User: Which surface of the target does this minibinder cover? The target is a PilZ domain-containing protein from Odoribacteraceae, and the binder has 67 residues.

Target: MFKCIAEGFKKRHLKKMVVKDERVLSFYNLDTAKKCIVFWVTDDVPVFSVNRVREALAKHMDVCLLAFIRQPKLNSEQIQDAIYLDSSGISYRGGFRDPRVQEVLNRKEGLLIDLSLKPDVWGDYIVESAKTSCKIGYSTGHDIDFDGVRDIDDFMDRLFKLLTKINTY

Starting binder: FVEKTIKRMENALEENKEPGFASNFYGAMDKIFALGEEPDEEDIAALRKIFTEEEVREFIRDDEKYD

Structure prediction before any mutation:
């Protein structure tokens, strides 16, 4: 009873706390991006699909994998080099307990690529907390949002078309 | 009950302007529900600004079952 009260309160409170300023917006292409964060929520995107995205992007830039574990009690397949966190890794004050997560989200340069095709309160909080100068995602809350994305393959097509067209001067 | 209790917490945090109230409350919540640590007197005092002594006791007991 009280555990679900605490969790429900945390979700609503953190949704209100997101800081939406203090970033310098920049646009990148495949040649200028240098590095990216690829973010996803477990169970919404299969590991196979994440690896496909990583492999395609790794041809052009350094890729950091960051995932939110929605169901930490499930024994889900994990990617060895990825950084994982769950809701307990986010404090009621909004900070991130794992210093690796905090370091990644404090990166100001490069891309954040949000593979979430579904709304998720925790995922949205994490993405909005990132200081990355260009955020690309499916629906809302990013610097570049793709409308009507059906699946990861469609998202990848749109992403790479965008990144090959952007003139970064 | 759940929704009403969440709203009660939200209202108290918005209405109470006492310095340190929110920070102390969040610290107590973190100890109990995220870190699994035993609350001290300050943590209990922070919870008591919103909840009765009986309610605080129920929070602590419920968390122990979770651990």
């Amino acid at each position: 009873m009280f555990k679900c009260i605490a969790e429900g309160f945390k979700k609503r409170h953190l949704k209100k706390m997101v800081v939406k300023d203090e970033r310098v917006l920049s646009f990148y292409n495949l040649d200028t991006a240098k590095k990216c964060i690829v973010f996803w929520v477990t169970d919404d995107v299969p590991v196979f699909s994440v690896n496909r995205v990583r492999e395609a992007l790794a041809k052009h830039m350094d890729v950091c994998l960051l995932a939110f574990i929605r169901q930490p009690k499930l024994n889900s397949e994990q990617i060895q080099d990825a950084i994982y966190l769950d809701s307990s890794g986010i404090s009621y004050r909004g900070g991130f307990r794992d210093p690796r997560v905090q370091e990644v989200l404090n990166r100001k340069e490069g891309l954040l690529i949000d593979l979430s095709l579904k709304p998720d309160v925790w995922g949205d909080y994490i993405v909005e907390s990132a200081k990355t100068s260009c955020k690309i995602g499916y629906s809302t809350g990013h610097d570049i949002d793709f409308d009507g994305v059906r699946d990861i393959d469609d998202f990848m097509d749109r992403l790479f078309k965008l990144l090959t067209k952007i003139n970064t001067y | 009950f759940v929704e009403k209790t969440i709203k009660r917490m939200e209202n108290a945090l918005e209405e109470n302007k006492e310095p340190g109230f929110a920070s102390n409350f969040y610290g107590a919540m973190d100890k109990i529900f995220a870190l699994g640590e035993e609350p001290d007197e300050e943590d209990i005092a922070a919870l008591r600004k919103i909840f009765t002594e009986e309610e605080v006791r129920e929070f602590i007991r419920d968390d122990e079952k979770y651990d």

Model: It covers the target's N-terminal helix, with hydrophobic F2, I5, A6 and F9 beside basic R12 and K16, and a loop carrying Y92, R93 and R97. The binder meets them mainly through helices 1, 2 and 4. All structures and binding outcomes here come from a prediction model, not from measurement.

User: What does Y26P, in the binder's helix 2, do as a first step?

Model: By the model, it makes the design less likely to bind. Y26 lies against target F9, H13, Y92 and R93 and hydrogen-bonds to H13, whereas the proline variant cannot be placed reliably. Proline removes the aromatic ring and probably disturbs the helix. The starting design remains the parent, the best so far, on which the next substitution is made.

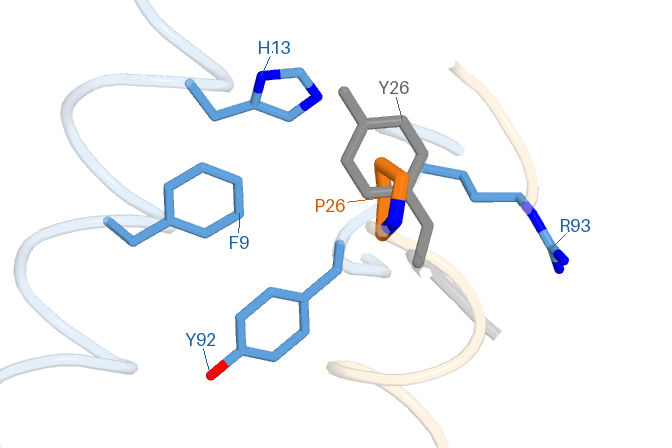
Y26P, with the old side chain gray, the new one orange, and target F9, H13, Y92 and R93 blue. Each close-up shows one of several predicted models, with close polar atoms joined by dashes; the text counts only contacts that most of the models share.

User: And A34D, further along that helix?

Model: This variant is more likely to bind, the model predicts. Alanine only grazes target S88 and R97. Aspartate forms salt bridges with target K10 and R97 and rests against S88, Y92 and R97, so its negative charge seems to link the target's helix and loop. A34D is carried forward.

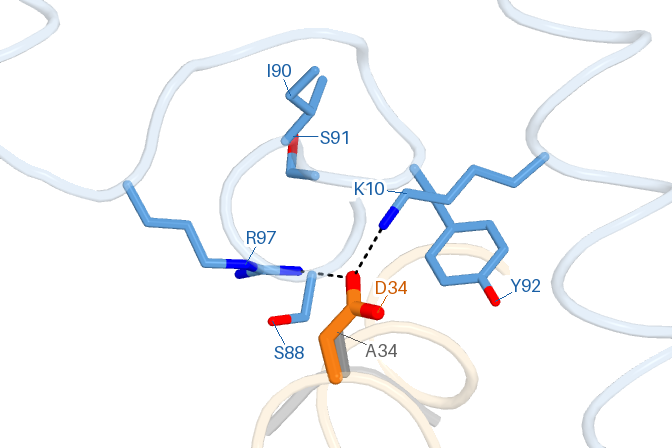
A34D among target K10, S88, Y92 and R97.

User: What about G27D, also in helix 2?

Model: The predicted likelihood of binding rises, and G27D joins the parent. Glycine hardly reaches target R93, while aspartate makes a salt bridge to it. Replacing a flexible glycine may also steady the helix.

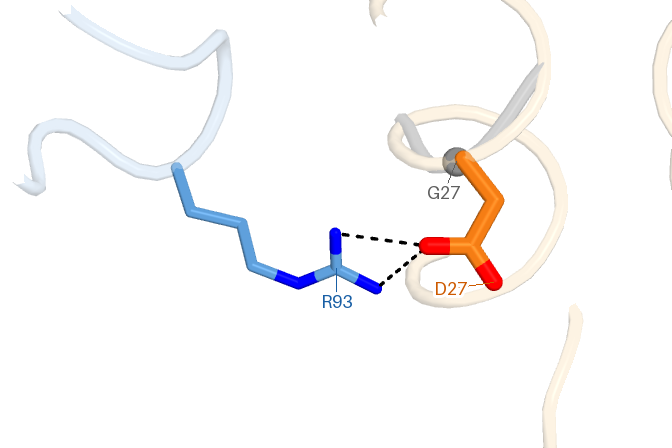
G27D beside target R93.

User: How does E10P in helix 1 fare with F25G in helix 2?

Model: The model finds the pair far less likely to bind, so the parent stays. Both original residues touch target F9, and E10 also pairs with target R12 and K16. The variant has no dependable docked arrangement. Both substitutions remove contacting groups and tend to destabilize helices, so neither can be blamed alone.

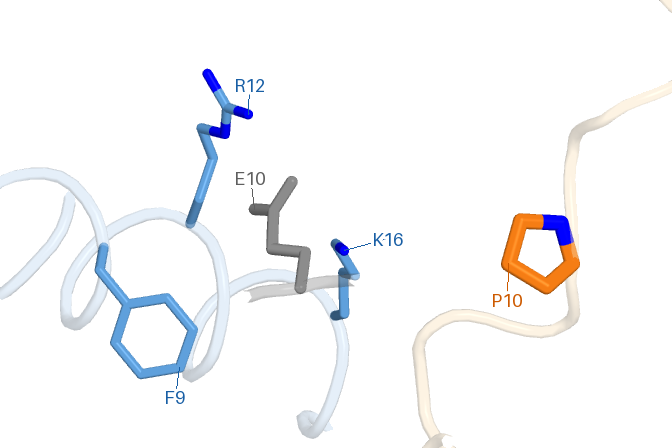
E10P near target F9, R12 and K16, with the variant laid onto the parent's pose.

User: What happens with D62L, in the loop after helix 4?

Model: Binding is predicted to be about as likely as before, and the parent is unchanged. Aspartate hydrogen-bonds to the backbone of target F2 and K3. Leucine gives up those bonds but still leans on F2, suggesting that they matter little or that nonpolar contact compensates.

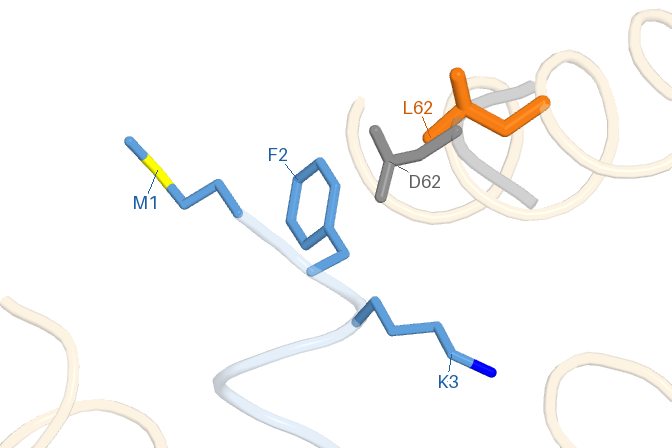
D62L with target M1, F2 and K3.

User: And F59M, within helix 4?

Model: By the model this design is more likely to bind, and it becomes the parent. Both side chains sit against target F2, which gains a contact with binder E55 and loses one with D62. Flexible methionine may fit around the ring more easily, though the contacts don't settle the reason.

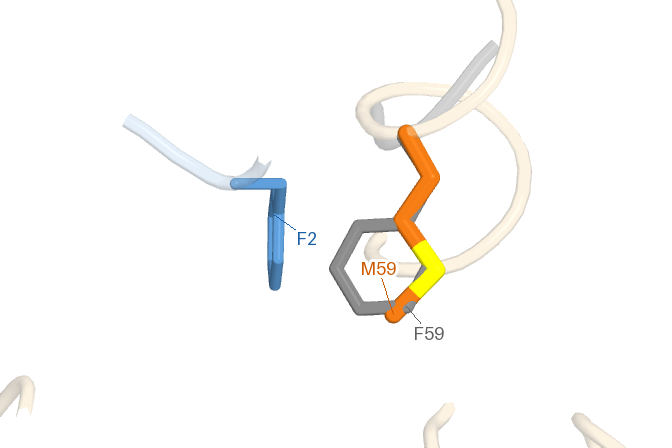
F59M next to target F2.

User: What does F33L do in helix 2?

Model: It leaves the design far less likely to bind in the prediction, so F33 stays. Phenylalanine covers target F2, K3 and A6, while leucine merely brushes K3, A6 and Y92. Being hydrophobic is apparently not enough without the ring's reach and breadth.

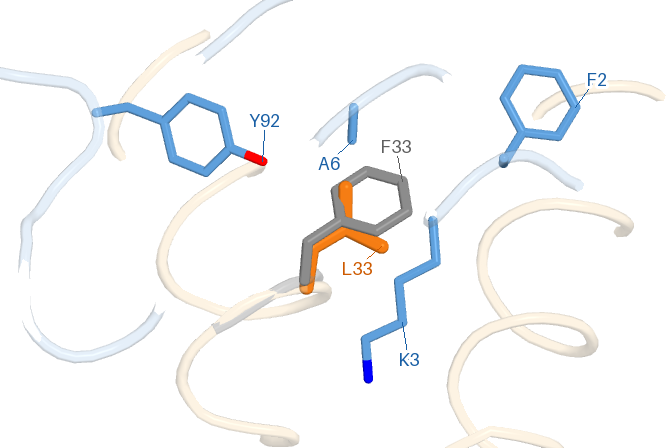
F33L facing target F2, K3, A6 and Y92.

User: Suppose a step combines Y26Q with Y66W, near the binder's C-terminus?

Model: The model rates that much less likely to bind, and neither is kept. Glutamine preserves the hydrogen bond to target H13 but not the packing against it, and binder S23 and D30 lose their polar links to target R93. Tryptophan lies on target K3, where tyrosine had only skimmed K73. Losing the ring at 26 is a plausible cause, consistent with Y26P, but this step doesn't isolate it.

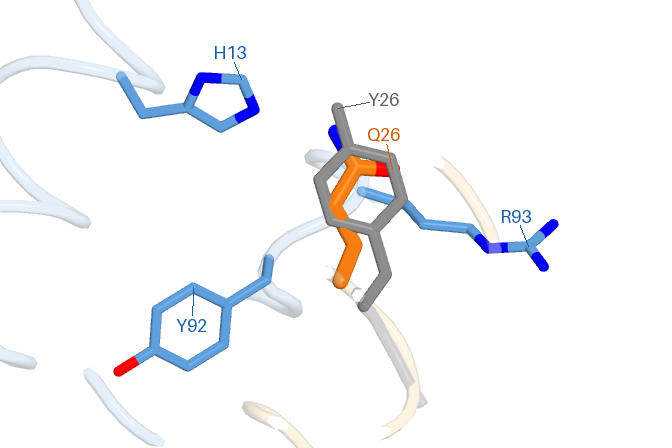
Y26Q with target H13, Y92 and R93.

User: What about T5I in helix 1, together with D62N?

Model: The computed chance of binding is essentially level, and the parent stands. Either side chain at binder position 5 touches the target's I5. Asparagine loses the aspartate's hydrogen bonds to the backbone of target M1 and F2. As with D62L, the bonds from this position look dispensable.

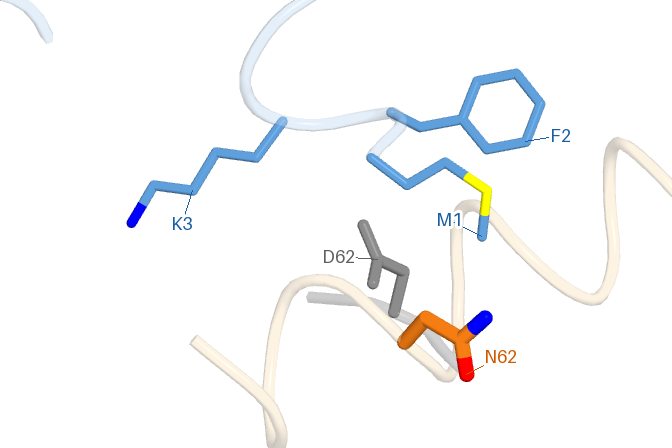
D62N near target M1, F2 and K3.

User: And M29R, in helix 2?

Model: Binding becomes far less likely, according to the model. Methionine nestles against target A6 and Y92, and with arginine no trustworthy complex emerges. A positive charge probably suits neither this nonpolar spot nor its basic surroundings. M29 is retained.

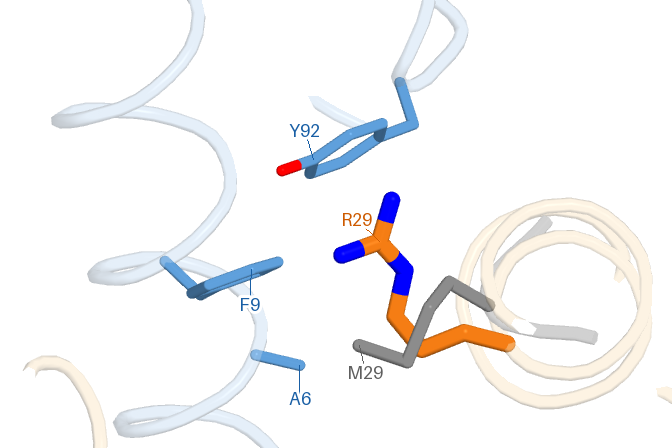
M29R among target A6, F9 and Y92.

User: How do K7D and M9I, both in helix 1, turn out?

Model: The model sees the design as about equally likely to bind, so neither is adopted. Aspartate turns a like-charge encounter with target R12 into a salt bridge, and isoleucine keeps methionine's contact with target F9. The contacts don't explain the lack of gain: the bridge may add little, or the substitutions may offset each other.

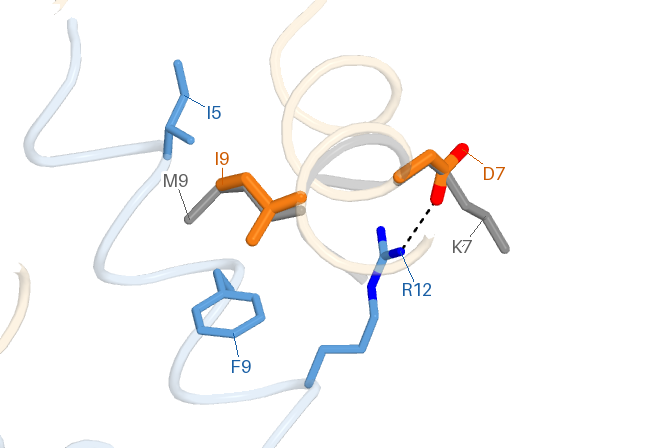
M9I and K7D with target I5, F9 and R12.

User: What does F25M do on its own?

Model: That variant is less likely to bind, by the model, and is set aside. Both residues contact target F9, so no lost partner accounts for it. Perhaps one aromatic ring fits against another better than a flexible chain does.

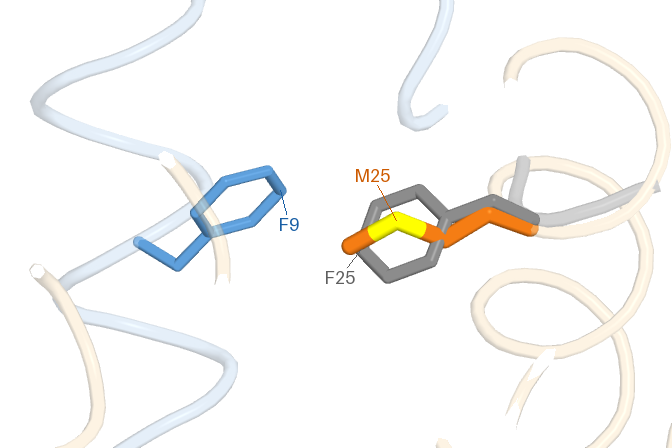
F25M beside target F9.

User: And V2I, at the start of helix 1?

Model: The predicted likelihood hardly moves, and valine stays. Both side chains rest on target I5, and the extra carbon appears to add nothing useful.

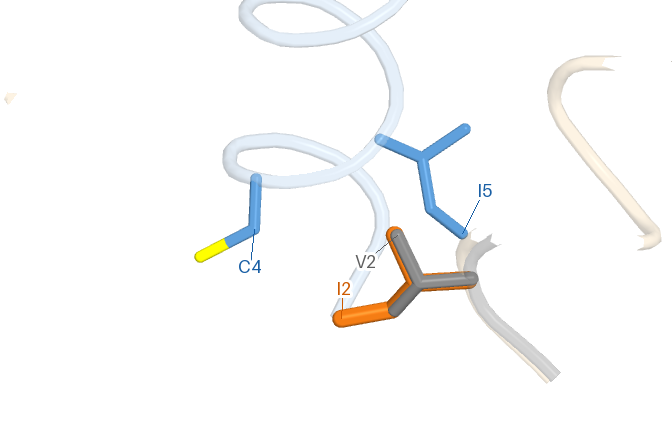
V2I near target C4 and I5.

User: What about F51H, in a loop before helix 4?

Model: The model makes this one less likely to bind, so the parent keeps F51. Phenylalanine presses on target F2, which the smaller, more polar histidine scarcely reaches. That probably thins the hydrophobic cover around F2.

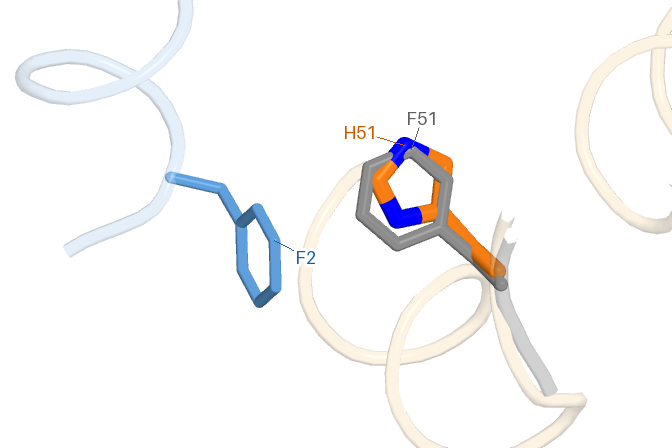
F51H next to target F2.

User: What comes of D30Q, in the middle of helix 2?

Model: It is far less likely to bind, in the model's estimate, and is dropped. Aspartate forms salt bridges with target R93 and R97 and a hydrogen bond to the backbone of Y92. Glutamine instead bonds to the backbone of target S87 in a shifted pose, where binder S23 loses target R93 and binder F25 loses target F9. The short, charged side chain seems to hold the binder in register.

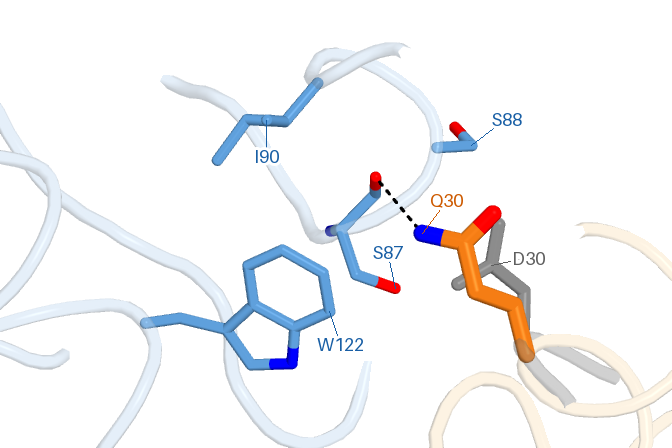
D30Q near target S87, S88, I90 and W122, with the old binder laid onto the new pose.

User: And F1M with D63P, in the loops at either end of the binder?

Model: Together they make binding more likely, by the model, and both are carried forward. The new methionine keeps contact with the target's M1 but leaves its I5, which binder M9 now touches. Proline gives up a salt bridge to target K3, while binder K65 gains a backbone-to-backbone hydrogen bond with target M1. Proline may stiffen the tail in a useful shape, but the credit can't be divided.

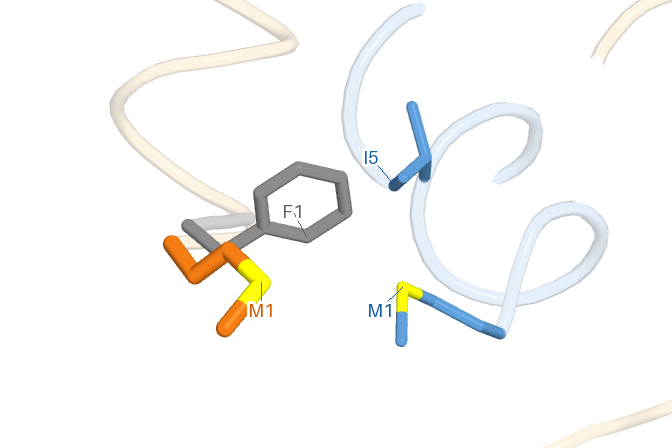
F1M with target M1 and I5.

User: What about I6H in helix 1, with K65F in the tail?

Model: The pair is predicted to be less likely to bind, and the parent holds. Histidine keeps isoleucine's contacts with target I5, G8, F9 and R12 and adds hydrogen bonds to the target's backbone. Phenylalanine touches target M1, but the backbone pairing of position 65 with target M1 and K3 goes, although binder P63 now bonds to K3. Burying a polar ring or rearranging the tail could each be responsible.

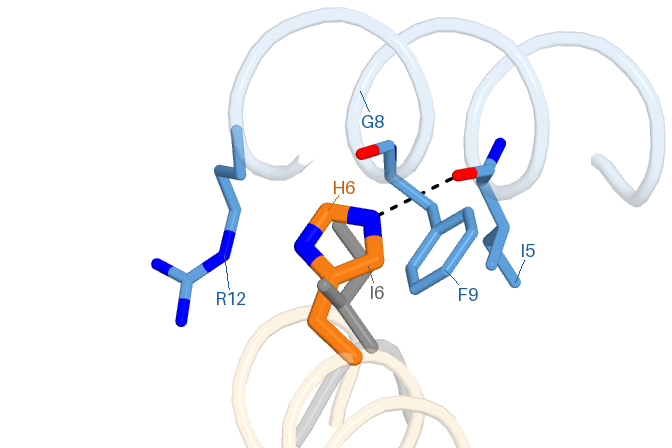
I6H among target I5, G8, F9 and R12.

User: Which design ranks highest overall?

Model: The one carrying F1M, G27D, A34D, F59M and D63P, which the model finds far more likely to bind than the start, with a confidently predicted interface.

Its sequence: MVEKTIKRMENALEENKEPGFASNFYDAMDKIFDLGEEPDEEDIAALRKIFTEEEVREMIRDPEKYD

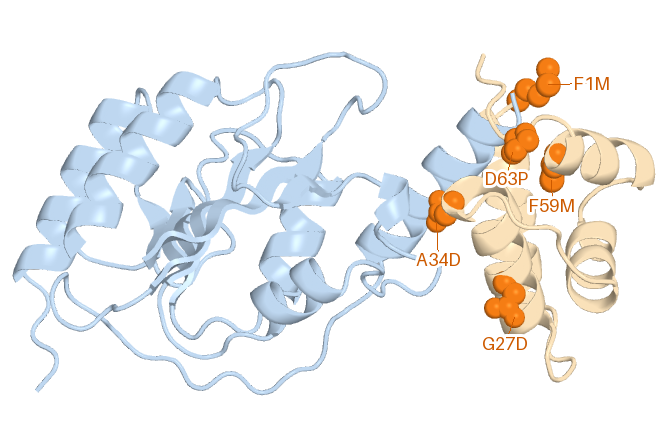
The whole final complex, with the target pale blue, the binder pale orange and the side chains that differ from the start as orange spheres.

User: So what does this target want from a binder?

Model: The predictions favor a helix 2 that combines acids with large hydrophobic side chains. Aspartates at binder positions 27, 30 and 34 engage target R93, R97 and K10. Beside them, aromatic F25 meets target F9, Y26 spans target H13 and the loop, M29 lies against target A6 and Y92, and F33 covers target F2, K3 and A6.

They also favor nonpolar F51 and M59 around target F2. Less certainly, since the evidence comes from paired substitutions, they favor hydrophobic I6 and acidic E10 in helix 1, and binder M1 and P63 with a tail that pairs with the target's N-terminal backbone. Binder positions 2, 5, 7, 9 and 62 appear to tolerate the changes tried.

The predictions argue against introducing proline or glycine into the contacting helices, replacing the rings at 25, 26 or 33, putting a positive charge at 29 or a polar residue at 51, and giving up the aspartate at 30.